Mutations in a minibinder designed against Segniliparus EspC

The target is the excreted virulence factor EspC (type VII ESX diderm) from Segniliparus.

Target sequence: MKLNTERARQAGREVLTAAEELKSDQTPDSLRSASQRLRGLELSDALSDAATGYEDFLRRFGNELEWLGNTVVSAADVVDMTEEAAKASFDQVDIPV

Starting binder sequence: MIEEAKKLYEEAKKILSLYDKLMEAGDDVSPDDLEEARKVIQEFTRKTDELSRKVLEFEEASS

Co-folded model of the target and the binder:
Amino acid sequence: MKLNTERARQAGREVLTAAEELKSDQTPDSLRSASQRLRGLELSDALSDAATGYEDFLRRFGNELEWLGNTVVSAADVVDMTEEAAKASFDQVDIPV
Amino acid sequence: MIEEAKKLYEEAKKILSLYDKLMEAGDDVSPDDLEEARKVIQEFTRKTDELSRKVLEFEEASS
């Protein structure tokens, strides 16, 4: 039980780290800047389309991963707090020894 | 899906590097070089759309 929650928490944290990297990515802004510098060329339109599509993807995927990571970490925290509270109560009953 | 997202990120960085090289070459850039760059960028957009669709399918399956 406890080992499973530690694995889940670690997996959730790794997902949250990936979500933060996606949501903080500046690449769409860089692609958009490149598009502006190439005004008048068909390449500019391709860069603008790439920037918009990648920005939308990063937002959607990043938000989904953030939700998933938070859900997994919260579930693991609830399990751990419940086990620690039960363990502390049990130890207090035994410890008057 | 995370590995696919990392590959897209690396491809985006390569596109920016290609753009930097085109800007340094200036007027020496041929129309063929511009067309090749455009094709690379359009393929990146297509891959991004496909991965975005997988995210939506994952969201629906998880609901």

All structures and effects on binding described here are computed predictions, and none has been tested experimentally.

The first mutant combines Arg53Asp, Leu56Glu and Ser62His in the binder's second helix. Arg53 and Ser62 have no stable contact with the target, and Leu56 only grazes target Arg60. Of the starting design and this mutant, the better predicted binder is the mutant, by far. His62 hydrogen-bonds to target Glu64 and packs against it and Trp67, while Asp53 and Glu56 add no direct contact. The histidine plausibly extends the interface, although its contribution is not isolated. All three mutations are carried forward in the running best.

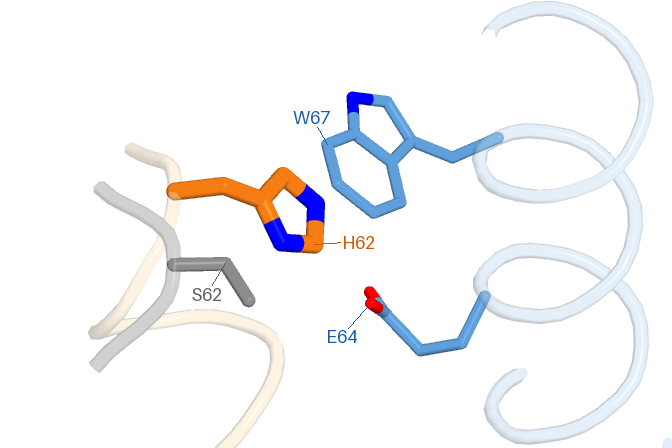
Ser62His beside target Glu64 and Trp67, with the old side chain superposed in gray, the new one in orange and target residues in blue. Each close-up shows one of several predicted models, with close polar atoms joined by dashes; the text goes by what most predictions agree on, which may be fewer bonds.

Ser52Trp enlarges a second-helix residue that lightly touches target Phe57 and Arg60. According to the prediction, this mutant binds far worse than the running best. It cannot be placed reliably on the target, which suggests that there is too little room here for an indole ring.

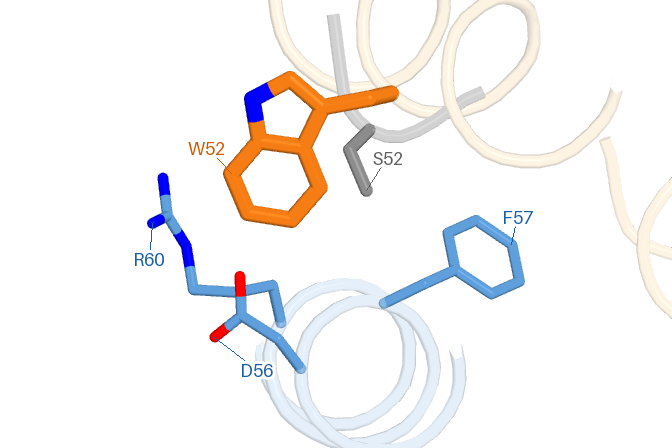
Ser52Trp with target Asp56, Phe57 and Arg60.

Met1Gln and Ala12Thr alter the binder's N-terminus, which rests on target Phe61, and a first-helix alanine that grazes target Thr27, Leu31 and Tyr54. With these mutations, predicted affinity decreases. The binder sits differently: Gln1 packs against target Phe57 and Phe61 and hydrogen-bonds to Glu64, while Thr12 has no stable contact. The added hydrogen bond apparently does not compensate for the rearrangement, which either mutation could cause.

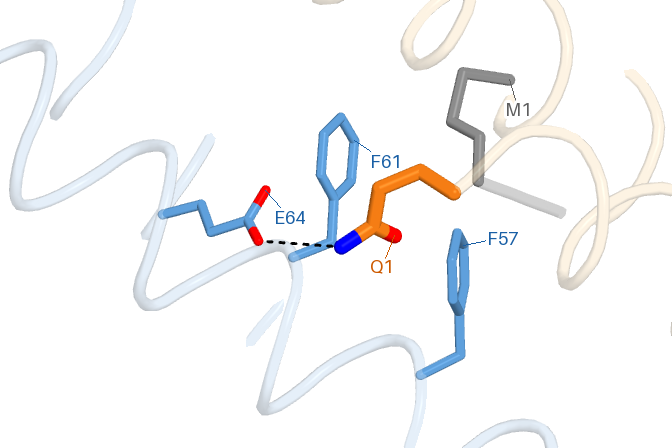
Met1Gln with target Phe57, Phe61 and Glu64, the old binder superposed on the new pose.

Lys13Trp and Arg38Ala change one residue in each helix, in marginal contact with target Thr27 and Leu43, respectively. Adding them is expected to make binding much weaker. Trp13 finds no lasting partner, and Ala38 still only brushes Leu43. Binder Ala5, Leu16 and Tyr19 lose their respective contacts with target Phe57, Leu31 and Arg37, so the cost may lie in a looser fit of the first helix.

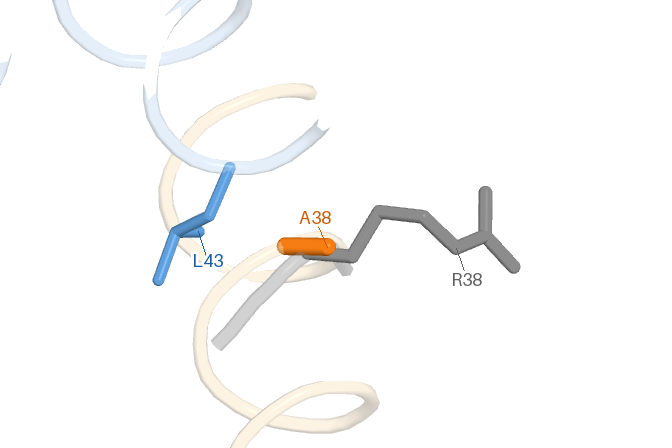
Arg38Ala beside target Leu43.

Leu16Tyr, Tyr19Met and Leu22Ile all fall in the first helix. Leu16 packs against target Ser30 and Leu31, Tyr19 covers target Ala34, Arg37 and Leu38, and binder Leu22 grazes target Leu43. Compared with the running best, the combination is predicted to reduce affinity. Met19 trades Arg37 for target Leu43 and Leu47, and Ile22 stays peripheral. Tyr16 keeps only Ser30, and binder Ile15 and Phe44 also lose target Leu31. Uncovering that leucine may outweigh the methionine's new packing.

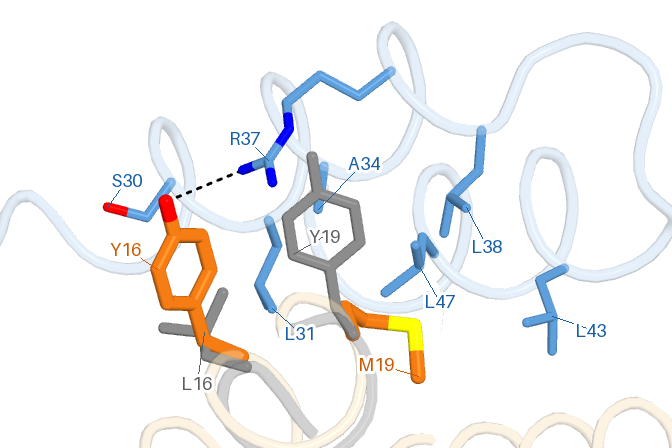
Tyr19Met and Leu16Tyr with target Ser30, Leu31, Ala34, Arg37, Leu38, Leu43 and Leu47.

Leu8Lys, Ile41Met and Phe44Leu replace three hydrophobic residues. Leu8 lies against target Tyr54 and Phe57, Ile41 against target Ala46 and Leu47, and Phe44 against target Leu31, Ala50 and Tyr54. Between this mutant and the running best, the prediction strongly favors the running best. No dependable complex emerges. A charge among aromatic rings and the loss of the phenylalanine's broad surface are both plausible causes.

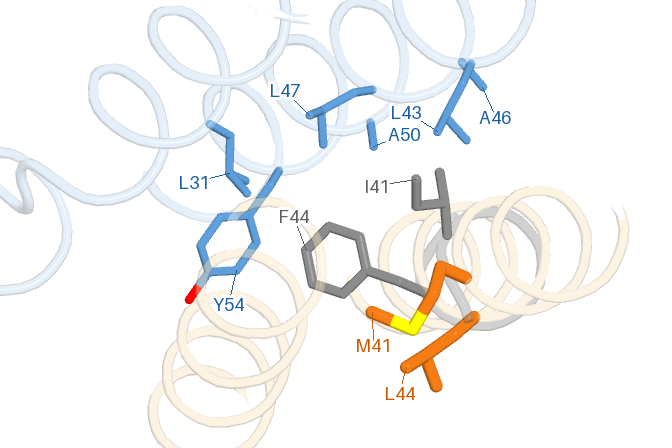
Phe44Leu and Ile41Met superposed on the earlier pose, with target Leu31, Leu43, Ala46, Leu47, Ala50 and Tyr54.

Ser52Gly removes the small side chain near target Phe57 and Arg60. In the model, this mutant binds far worse than the running best. Gly52 still grazes both residues, but binder Leu8 loses target Tyr54, binder Phe44 loses target Leu31, and binder Glu59 loses its salt bridge to target Arg60. Glycine tends to destabilize helices, so, taken with the tryptophan result, the position seems to need a side chain that is present but small.

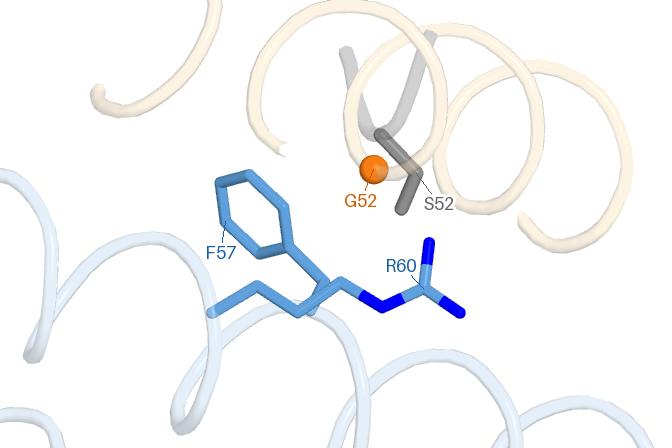
Ser52Gly beside target Phe57 and Arg60.

Ile15His, Leu16Asn and Thr48Ser come next. Ile15 and Leu16 both contact target Leu31, Leu16 also meets target Ser30, and Thr48 sits against target Gly53. With these changes, affinity is expected to fall sharply. The binder's placement becomes uncertain. Polar side chains probably make a poor cover for Leu31, although losing the threonine's methyl group may also matter.

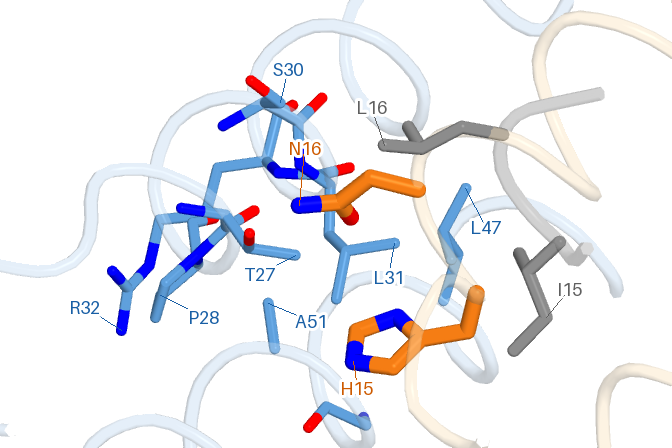
Leu16Asn and Ile15His superposed on the earlier pose, near target residues including Ser30, Leu31 and Leu47.

Ala5Gly, Tyr9Leu and Arg38Glu are tested together. Ala5 packs against target Phe57 and Phe61, whereas Tyr9 only skims target Asp25, Thr27 and Tyr54, and Arg38 brushes target Leu43. Adding these mutations makes modelled binding much weaker. Gly5 scarcely reaches the phenylalanines, and Leu9 and Glu38 remain marginal. Glycine may cost packing and helix stability, and glutamate may be unwelcome near target Glu42, a salt-bridge partner of Arg38 in the starting design.

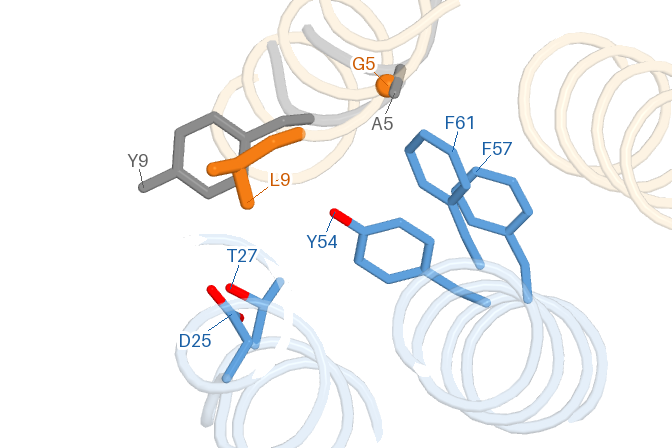
Tyr9Leu and Ala5Gly with target Asp25, Thr27, Tyr54, Phe57 and Phe61.

Ile15Phe, Arg38Met and Phe58His change residues that touch target Leu31, Leu43 (lightly) and Glu64, respectively. Relative to the running best, they are predicted to reduce affinity greatly. Phe15 adds target Leu47, Met38 packs against target Glu42, Leu43 and Ala46, and His58 keeps Glu64. Some contacts elsewhere disappear, including that of binder Tyr19 with target Arg37, but the contacts do not readily explain so large a decline.

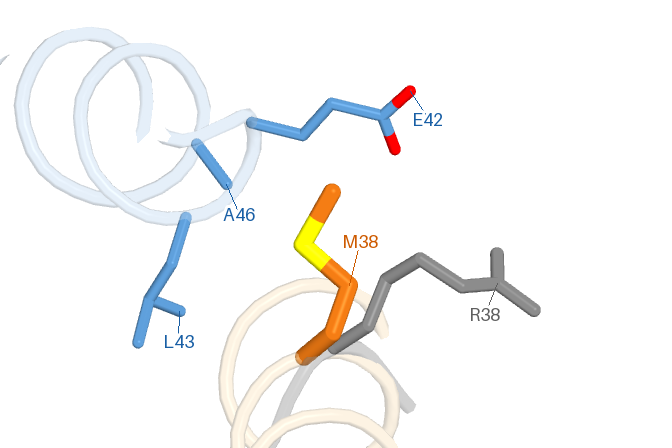
Arg38Met with target Glu42, Leu43 and Ala46.

Tyr19Arg and Leu51Ile replace the tyrosine over target Ala34, Arg37 and Leu38 and a second-helix leucine on target Phe57. Of the mutant and the running best, the latter is by far the better predicted binder. The mutant has no well-defined binding mode. Arg19 might be repelled by target Arg37, and the β-branched Ile51 might fit Phe57 poorly.

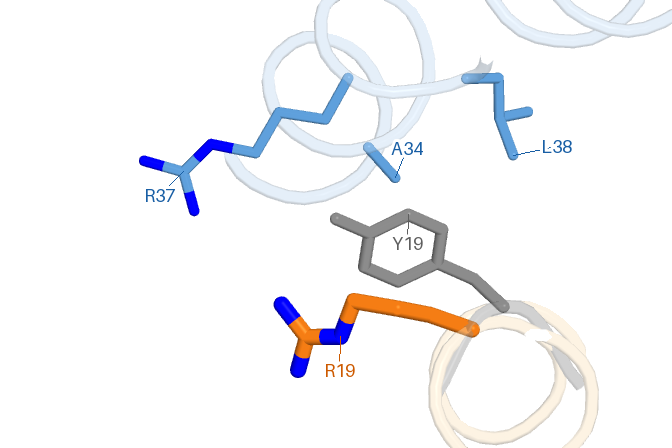
Tyr19Arg superposed on the earlier pose, with target Ala34, Arg37 and Leu38.

Leu51Tyr alone puts an aromatic ring in place of that leucine on target Phe57. According to the prediction, the mutant binds far worse than the running best. Tyr51 retains Phe57, while binder Leu8 and Phe44 lose target Tyr54 and Leu31, respectively. The larger ring may disturb neighboring packing that suits the shape of leucine.

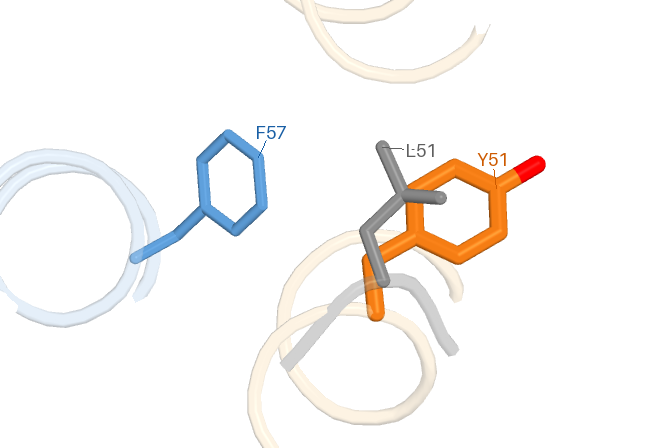
Leu51Tyr beside target Phe57.

Val55Arg changes a second-helix residue nestled among target Phe57, Arg60 and Phe61. With this mutation, computed affinity drops steeply. No reliable complex is obtained. The likely reason is that a long, positive side chain suits neither the two phenyl rings nor the adjacent target arginine.

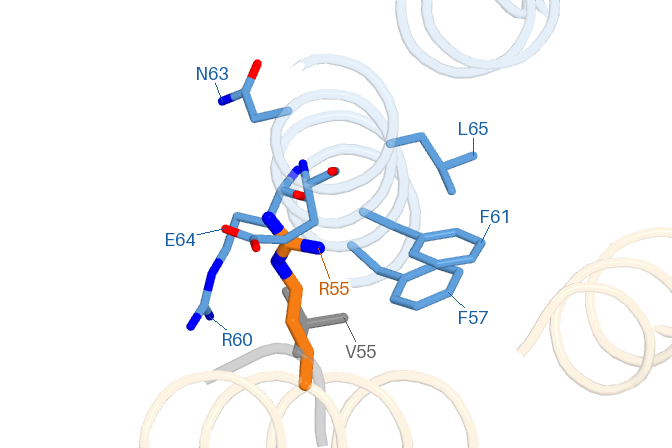
Val55Arg superposed on the earlier pose, near target residues including Phe57, Arg60, Phe61 and Glu64.

Ala5Gln lengthens the first-helix residue facing target Phe57 and Phe61. Adding it is expected to leave binding about the same. Gln5 keeps both contacts, reaches target Leu22 and hydrogen-bonds to target Tyr54. The cost of ordering and desolvating a flexible polar side chain may cancel these gains. The running best is unchanged.

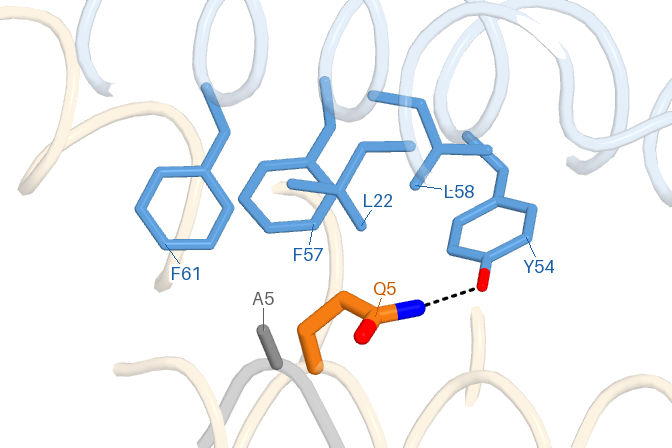
Ala5Gln with target Leu22, Tyr54, Phe57, Leu58 and Phe61.

Ile41Val shortens the second-helix residue on target Ala46 and Leu47 by one carbon. Compared with the running best, it is predicted to enhance affinity. Val41 keeps both partners, although binder Phe44 loses target Leu31 and binder Glu35 approaches the like-charged target Glu42. These contacts do not explain the gain, but the smaller side chain may fit more comfortably. The mutation is carried forward.

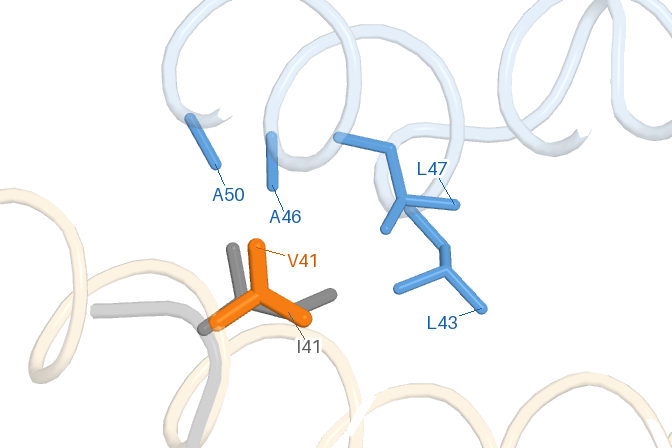
Ile41Val with target Leu43, Ala46, Leu47 and Ala50.

Ala5Gln is now paired with Tyr19Ile. Ala5 touches target Phe57 and Phe61, and Tyr19 touches target Ala34, Arg37 and Leu38. Of the running best and this mutant, the better predicted binder is the mutant. Gln5 again adds target Leu22 and the hydrogen bond to target Tyr54. Ile19 settles among target Leu38, Leu43 and Leu47, while binder Met23 takes up target Arg37 and Leu38, and binder Ile2 meets target Phe61. Because Ala5Gln was neutral in the earlier background, aliphatic packing by Ile19 is a plausible source of the gain, though the two may cooperate. Met19 reached the same leucines, but in a mutant that also changed Leu16 and Leu22 of the binder. Ala5Gln and Tyr19Ile are both kept.

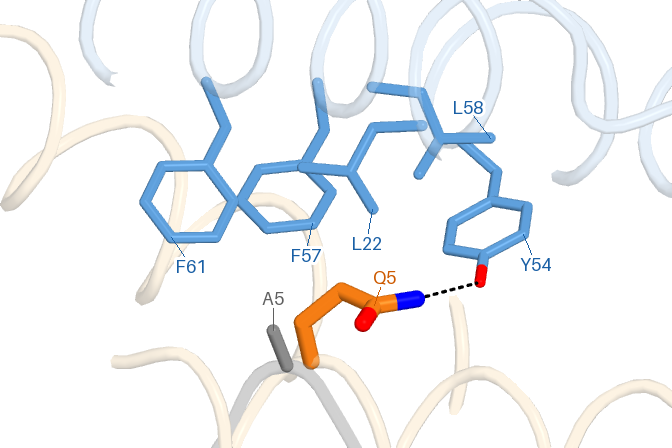
Ala5Gln in the double mutant, with target Leu22, Tyr54, Phe57, Leu58 and Phe61.

Leu16Lys, Thr48Gln and Val55Ile span both helices. Leu16 contacts target Ser30 and Leu31, Thr48 now contacts target Tyr54 and Phe57, and Val55 contacts target Phe57, Arg60 and Phe61. In the prediction, this mutant binds far worse than the running best. Its position on the target is unresolved. A charge beside Leu31 or crowding around Phe57 could be responsible.

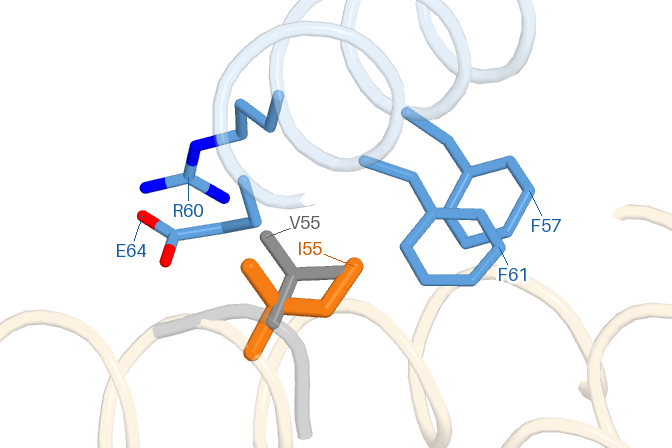
Val55Ile with target Phe57, Arg60, Phe61 and Glu64.

The best design overall carries Ala5Gln, Tyr19Ile, Ile41Val, Arg53Asp, Leu56Glu and Ser62His, and is predicted to bind far better than the starting design, with a confidently modelled interface.

Final binder sequence: MIEEQKKLYEEAKKILSLIDKLMEAGDDVSPDDLEEARKVVQEFTRKTDELSDKVEEFEEAHS

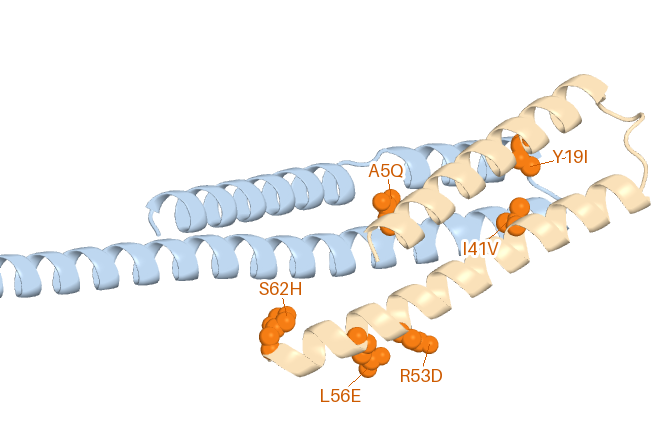
The final complex, with the target in pale blue, the binder in pale orange and side chains that differ from the start as orange spheres.

For this target, the predictions favor a closely fitted, mostly hydrophobic face across both binder helices. Binder Leu8, Phe44, Thr48, Leu51 and Val55 cover the target's aromatic strip of Tyr54, Phe57 and Phe61, joined by alanine or glutamine at position 5. Aliphatic side chains appear to suit the target's leucines, with binder Leu16 on target Leu31, Ile19 on target Leu38, Leu43 and Leu47, and Val41 on target Ala46 and Leu47. At the polar margins, binder Arg38 and Glu59 form salt bridges with target Glu42 and Arg60, respectively, and binder His62 meets target Glu64 and Trp67.

The predictions disfavor tryptophan or glycine at binder position 52, tyrosine at 51 and arginine at 55. Combined mutants also argue, less directly, against charged or strongly polar residues at 8, 15, 16 and 19, and against replacing Arg38. Added contacts alone do not reliably improve predicted binding, which seems to depend more on side chains whose size and polarity match the surface they cover.